# A nanobody against a glutaredoxin domain

A surface that mixes carboxylates with nonpolar side chains poses a chemical problem: a partner must cover the greasy patches without leaving charged groups stripped of water and unpaired. The target in this study, a glutaredoxin domain-containing protein from Chaetocerotophycidae, presented such a surface across a helix, a strand and their adjoining loops. The binder was a 122-residue nanobody.

Target sequence: MKYAAIATIAIASIAGAAAFTSGKQFSRQSVALNSSAADFVQAEIAANDVVVFSKSYCPFCKKTKDLFDDLKVTPTIYELNQMDDGADIQDALLELSGQKTVPNVYIKGEHIGGNDACQAAAKDGSLQSKLGL

Starting nanobody: QVQLQESGGGLVQPGGSLRLSCSASGSNFIVNSMGWYRQALGKQRELVANINSEGRTVYIDSVKGRFTISRDNAKNMVYLQMNSLKPEDTAVYFCNAAISLNIKTRIPQRYWGQGTQVTVSS

Modelled complex:
């Protein structure tokens, strides 16, 4: 069965023969959405330890940003309401993660979820463990 | 505003090599990431490789081991070294960057170059 959307990220970063500096393998398996936005989302998720897809007016997005600030972690943040292709990015995120809402958070390639998921993970310590804190 | 300018495309035989360059020019900006996309005739534009501000790289499967992306932060340059080229690599190659113009708000936008043709003749 082929996916109608974003390719699954395959991570194969090894320091040795992968002299391409912790490069992560990116596999386009199937895509039904704007491939440029989908590819961008997956590349940013693969390359950055923490990515928060956000909207600047969203109170839960602010709570999530405050959480990372309290942990002394600086996420890569994309304010979808202020980006020309923000809607395409949001559609790609829905296909990739099953979540359309913001905040939409990834840590080291793993989908964490929204603010409630991040807060719960911080409370039980698993968020800090994923961040290497 | 920010402008991206590619160079280094051309005609090459299978098994040959090319090096693409892209410069980001302008003032008072932060480059979140830079990368290369390609579009073959009749195909959608696809990612080839991306590199973030910390030097972390991502490649598509079909180019891993053959292509190397690198950047020079002092010059705001990104490079794509393409080795062992195949006819399937024939495409227009576009530089792309996620760049924030306002260092206080840090809201990135995506910018595109004009594209440079790479042709691998068999």
């Amino acid at each position: 069965m082929k996916y109608a959307a974003i390719a699954t990220i395959a991570i194969a970063s090894i320091a040795g023969a992968a002299a391409f500096t912790s490069g992560k393998q990116f596999s386009r398996q199937s895509v039904a959405l704007n491939s440029s936005a989908a590819d961008f989302v997956q590349a940013e998720i693969a390359a950055n330890d923490v990515v928060v897809f956000s909207k600047s007016y969203c109170p839960f997005c602010k709570k999530t940003k405050d959480l990372f600030d309290d942990l002394k972690v600086t996420p890569t943040i994309y304010e979808l309401n202020q980006m020309d292709d923000g809607a395409d990015i949001q559609d790609a995120l829905l296909e990739l993660s099953g979540q359309k809402t913001v905040p939409n958070v990834y840590i080291k390639g793993e989908h964490i979820g929204g603010n409630d998921a991040c807060q719960a993970a911080a409370k039980d310590g698993s968020l800090q463990s994923k961040l290497g804190l | 505003q920010v402008q991206l300018q590619e160079s280094g495309g051309g005609l090459v035989q299978p098994g040959g090599s090319l090096r693409l360059s892209c410069s980001a020019s302008g003032s008072n900006f932060i480059v979140n990431s830079m990368g290369w996309y390609r579009q073959a005739l009749g195909k959608q534009r696809e990612l080839v490789a991306n590199i973030n501000s910390e030097g972390r790289t991502v490649y598509i499967d079909s180019v891993k081991g053959r292509f190397t992306i690198s950047r020079d932060n002092a010059k705001n340059m990104v490079y794509l070294q393409m080795n062992s080229l195949k006819p399937e690599d024939t495409a227009v190659y576009f530089c792309n960057a996620a760049i924030s113009l306002n260092i206080k708000t840090r809201i990135p936008q995506r910018y595109w170059g004009q594209g440079t043709q790479v042709t691998v003749s068999s």

All structures and binding effects described here came from computation and would have to be tested in the laboratory. Each step made one mutation in the template, the best design up to that point. Residues are numbered sequentially along each chain rather than by an antibody scheme, and CDR1, CDR2 and CDR3 denote the nanobody's variable loops.

## 1. Tyr59→Arg

Predicted affinity was lower after Tyr59→Arg in CDR2. The tyrosine had only grazed the target's Phe26, while the arginine found no lasting partner and the binder shifted. So small a lost contact did not clearly explain the decline, and the starting design remained the template.

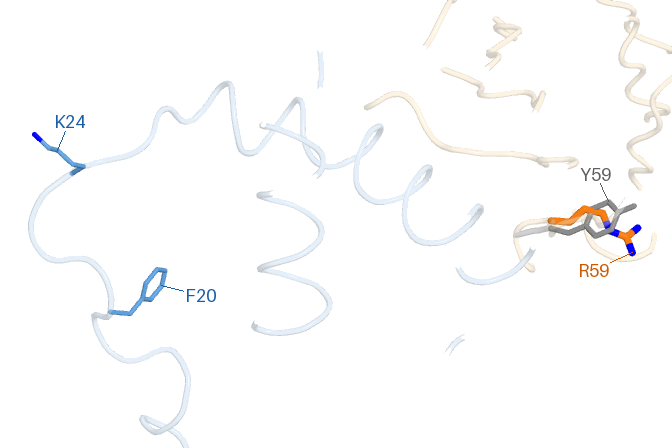
Tyr59→Arg, with the old side chain in gray, the new one in orange, and target residues Phe20 and Lys24 in blue. These views use one predicted model apiece and draw its polar contacts as dashes; the discussion ignores those that don't recur across predictions.

## 2. Arg110→Ser

Arg110→Ser in CDR3 weakened the modelled interaction. On the target, the arginine had hydrogen-bonded to Ser36, rested against Phe40 and formed a salt bridge with Asp85. Serine merely brushed Met83 and Asp85, the pose moved, and the binder's Gln109 lost its hydrogen bond to the backbone of target Asp84. Serine probably lacked both the reach and the charge for this site.

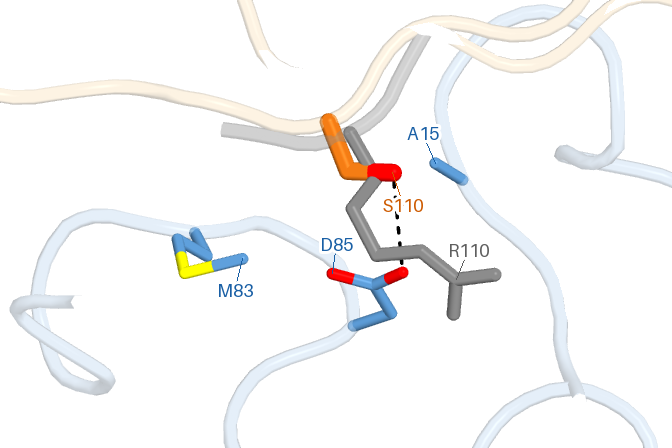
Arg110→Ser near target Ala15, Met83 and Asp85, with the old binder superposed on the new pose.

## 3. Pro108→Asp

With Pro108→Asp in CDR3, predicted affinity fell sharply. Proline had lain against the target's Tyr78, whereas the mutant could not be placed reliably. The mutation may have loosened the loop, and it also exchanged a nonpolar ring for a negative charge near an acidic surface.

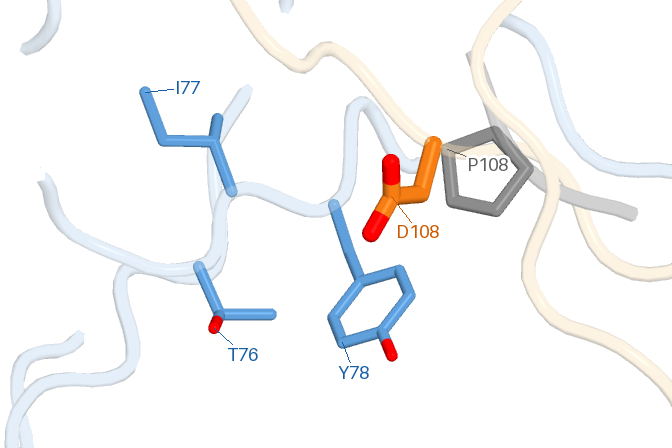
Pro108→Asp beside target Thr76, Ile77 and Tyr78.

## 4. Ser33→Thr

Ser33→Thr in CDR1 strengthened the modelled interaction. Threonine kept serine's hydrogen bond to target Glu44 and also nestled against that residue, plausibly through its extra methyl group. Elsewhere, binder Arg110 gained contact with target Met83.

The gain came despite losses: the binder's Asn50 gave up its hydrogen bond to Glu44, and its Asn52 and Ala98 no longer pressed against target Ala47 and Phe40, respectively. This mutant became the template.

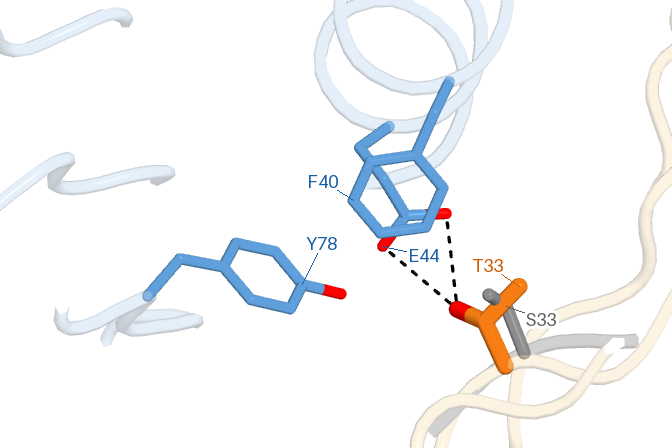
Ser33→Thr with target Phe40, Glu44 and Tyr78.

## 5. Ile107→Gln

The CDR3 mutation Ile107→Gln lowered predicted affinity. Isoleucine had touched Ile77 and Glu79 on the target's strand, and glutamine retained only the contact with Glu79. The polar amide was probably a poorer companion for the hydrocarbon side chain of Ile77.

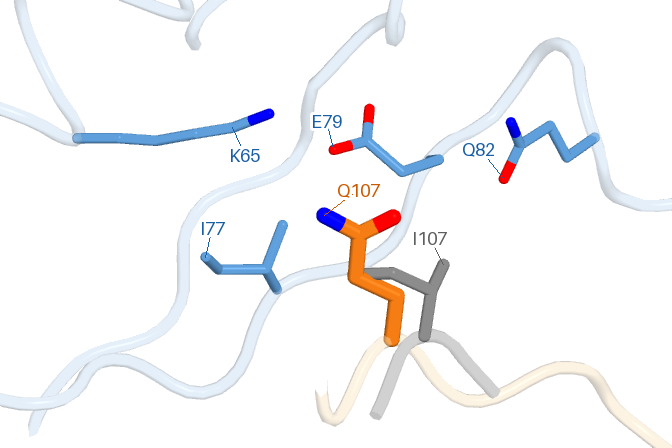
Ile107→Gln among target Lys65, Ile77, Glu79 and Gln82.

## 6. Val58→Ile

The modelled interaction grew weaker with Val58→Ile in CDR2. Valine had sat against target Phe26 and Ala43, but in a shifted pose isoleucine met Ala46 and Ala47 instead. Both side chains are nonpolar and branched, so the result suggested a close fit with little room for another carbon.

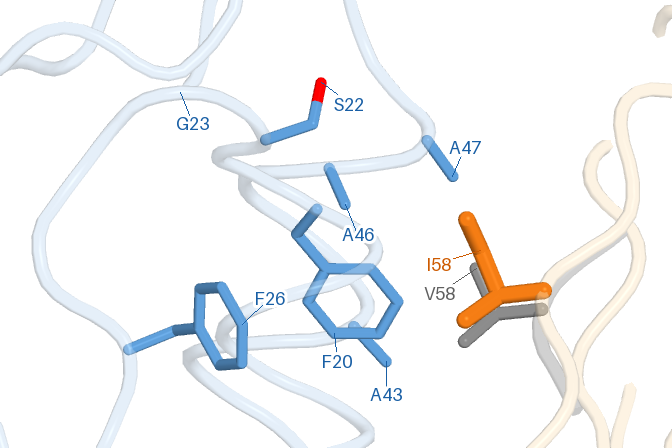
Val58→Ile with nearby target residues, including Phe26, Ala43, Ala46 and Ala47.

## 7. Val58→Ser

Val58→Ser gave a much lower predicted affinity. No dependable arrangement emerged to replace the one in which valine met target Phe26 and Ala43. A small hydroxyl side chain presumably covered this nonpolar patch badly. Together with the preceding step, this implied that both size and hydrophobicity mattered.

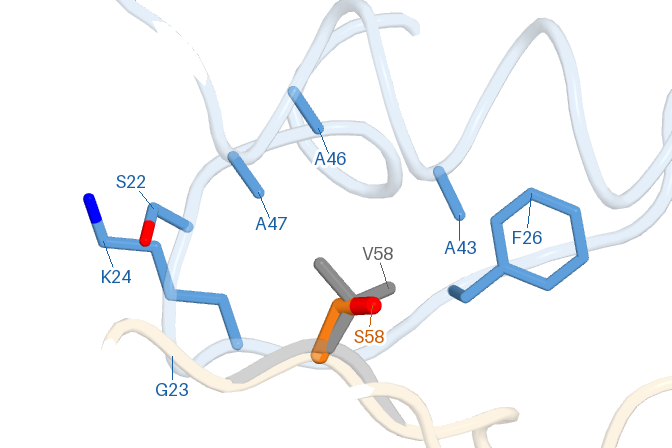
Val58→Ser superposed on the earlier design's pose, near target residues including Phe26, Ala43, Ala46 and Ala47.

## 8. Arg110→Phe

After Arg110→Phe, the modelled interaction was far weaker. In the template, arginine lay along target Phe40 and Met83 while pairing with Asp85; with phenylalanine, the binder's position became uncertain. An aromatic ring might have suited the nonpolar neighbours, but it offered nothing to balance the carboxylate.

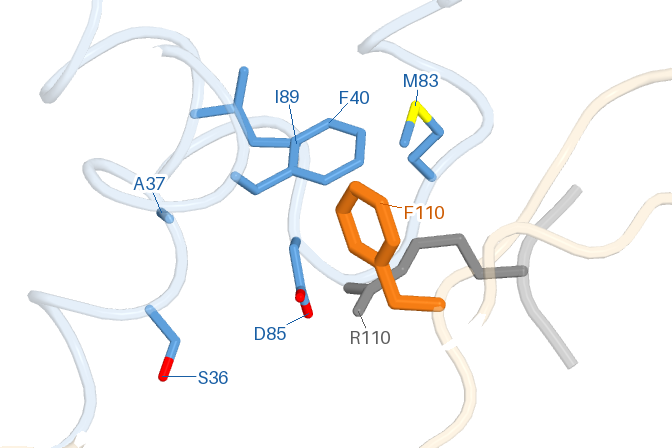
Arg110→Phe with surrounding target residues, including Phe40, Met83 and Asp85.

## 9. Thr57→Ala

Thr57→Ala in CDR2 left predicted affinity essentially unchanged. Threonine had skimmed target Ser22, Gly23 and Lys24, and alanine formed a hydrogen bond with Gly23 from backbone to backbone. The side chain appeared to matter little, and the new bond brought no evident net benefit. The template kept threonine.

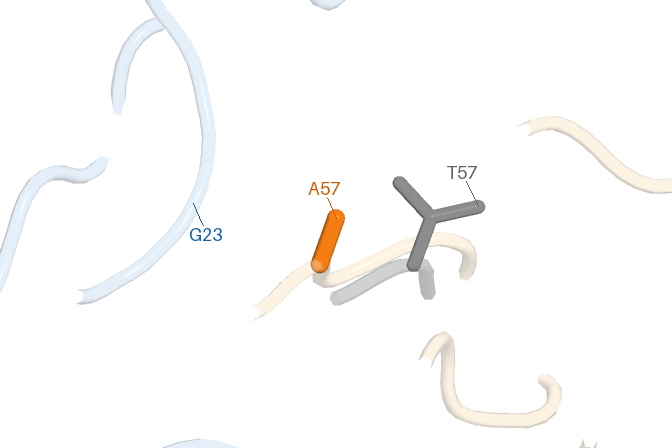
Thr57→Ala next to target Gly23.

## 10. Ile107→Glu

Predicted affinity dropped steeply with Ile107→Glu. Where isoleucine had contacted target Ile77 and Glu79, the new carboxylate stood close to that of Glu79. Glutamine, similar in size but neutral, had cost less, which pointed to charge repulsion as the added penalty.

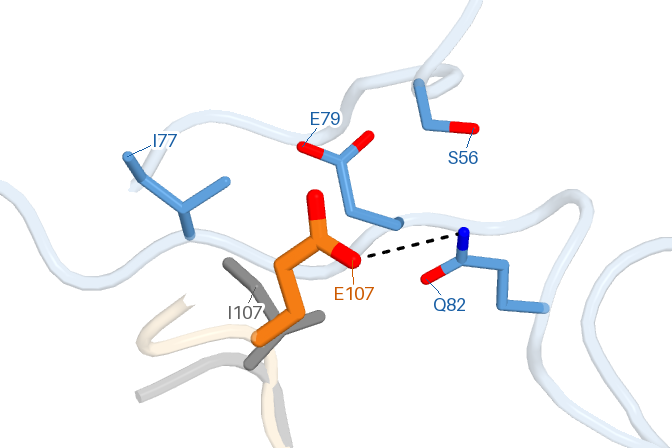
Ile107→Glu among target Ser56, Ile77, Glu79 and Gln82.

## 11. Arg110→Trp

Arg110→Trp greatly weakened the modelled interaction. Arginine's contacts with target Phe40, Met83 and Asp85 gave way to a poorly defined complex. Neither a small polar residue nor an aromatic one had matched it, consistent with a need for a positive charge on a long, flexible stem.

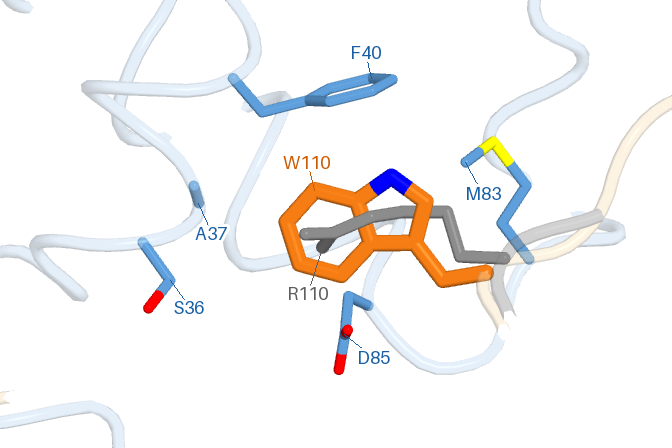
Arg110→Trp with target Ser36, Ala37, Phe40, Met83 and Asp85.

## 12. Ser53→Arg

Predicted affinity was higher after Ser53→Arg in CDR2. Neither residue held a persistent contact with the target, but the binder settled differently. Its Asn32 gained hydrogen bonds to target Glu44 and Tyr78, and its Ala98 returned to target Phe40. Meanwhile, binder Asn50 left target Ala43, and binder Ile107 left target Ile77 and Glu79.

The benefit therefore seemed indirect, perhaps arising from the new pose or from long-range attraction to the acidic site. Arg53 joined Thr33 in the template.

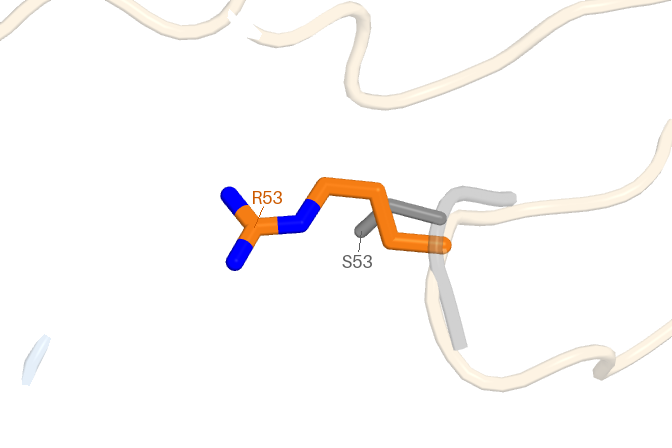
Ser53→Arg, with no target residue near enough to be drawn.

## 13. Arg56→Tyr

The CDR2 mutation Arg56→Tyr made the modelled interaction much weaker. Arginine had leaned on target Ala47, hydrogen-bonded to its backbone and formed a salt bridge with Asp49. The tyrosine mutant had no convincing binding geometry, probably because a neutral, rigid phenol could not reproduce that combination.

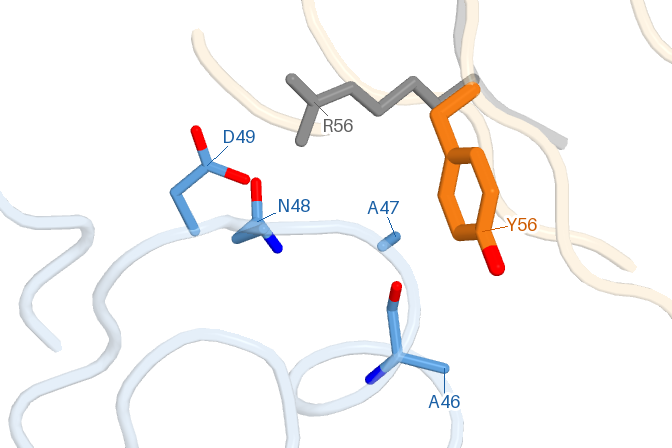
Arg56→Tyr beside target Ala46, Ala47, Asn48 and Asp49.

## 14. Arg106→Glu

Arg106→Glu in CDR3 lowered predicted affinity severely. Arginine had made only glancing contact with target Gln82, and glutamate made none that lasted. As the pose changed, binder Asn32 lost its hydrogen bonds to target Glu44 and Tyr78, and binder Ala98 also parted from Tyr78. The binder's Asn50 and Pro108 regained contact with target Ala43 and Tyr78, respectively.

The local contact could hardly account for so large an effect. Reversing a charge near an acidic surface may have disturbed the wider interface.

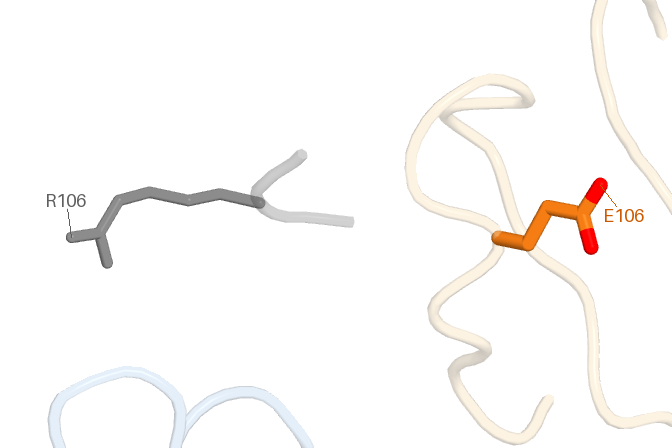
Arg106→Glu, with the old binder superposed on the new pose and no target residue close enough to show.

## 15. Asn52→Asp

The modelled interaction became far weaker with Asn52→Asp in CDR2. Asparagine had hydrogen-bonded to target Asn48 and the backbone of Ala47, whereas the mutant yielded no trustworthy pose. Aspartate has almost the same shape, so the likely causes were the lost amide donor and a new negative charge in the region of target Asp49.

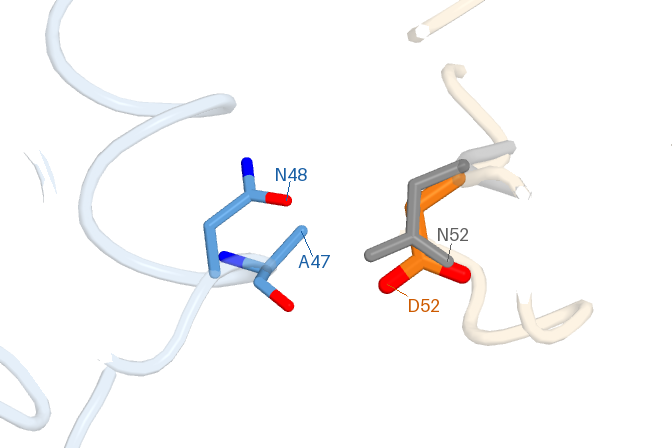
Asn52→Asp superposed on the earlier design's pose, with target Ala47 and Asn48.

## 16. Tyr59→Phe

With Tyr59→Phe, predicted affinity stayed about level. Neither ring engaged the target consistently, and the hydroxyl appeared dispensable. The decline with arginine, though seen in an earlier template, hinted that an aromatic ring was still useful here. The template retained tyrosine.

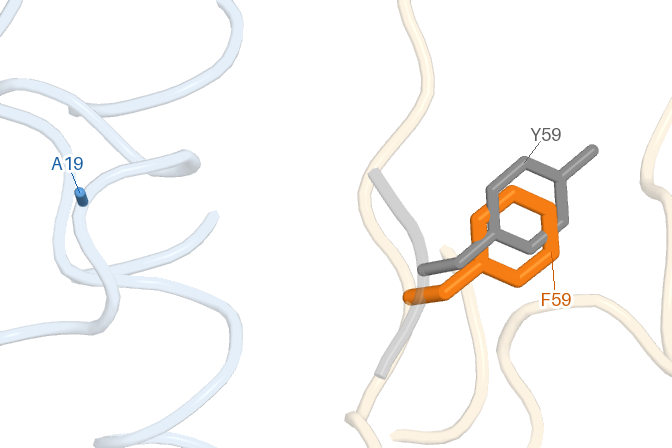
Tyr59→Phe with target Ala19.

## The final design and what the target favored

The best design was the template from step 12, which carried Ser33→Thr and Ser53→Arg. Its predicted affinity was far higher than that of the starting nanobody, and its interface was modelled with confidence.

Final nanobody: QVQLQESGGGLVQPGGSLRLSCSASGSNFIVNTMGWYRQALGKQRELVANINREGRTVYIDSVKGRFTISRDNAKNMVYLQMNSLKPEDTAVYFCNAAISLNIKTRIPQRYWGQGTQVTVSS

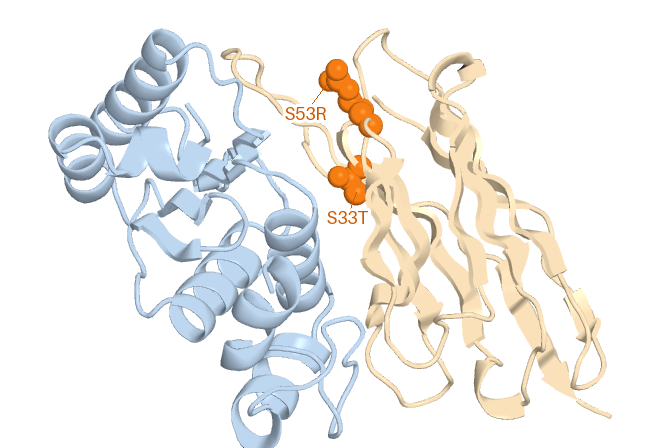
The whole final complex, with the target in pale blue, the binder in pale orange, and the mutated side chains Thr33 and Arg53 as orange spheres.

The predictions favored binder arginines at positions 56 and 110, which paired with target Asp49 and Asp85 while covering neighbouring nonpolar groups. Around the target's helix, they preferred threonine at binder position 33 against Glu44, a neutral amide at 52 for Ala47 and Asn48, and a compact valine at 58 over Ala43. Arginine was also favored at 53 and 106, despite little or no direct contact.

Other parts of the final interface went untested by mutation. Binder Asn32 bridged target Glu44 and Tyr78, and framework residues Tyr37 and Leu47 met target Ser36 and Asp39. In CDR3, Ala98 lay against target Phe40 and Tyr78, while Ser100, Leu101 and Gln109 hydrogen-bonded to the backbone of the target's strand.

Above all, the predictions argued against added negative charge, which was very costly at binder positions 52, 106, 107 and 108. They also disfavored neutral replacements for the salt-bridging arginines, a larger or more polar residue at 58, glutamine at 107 and arginine at 59. Alanine at 57 and phenylalanine at 59 were tolerated without gain.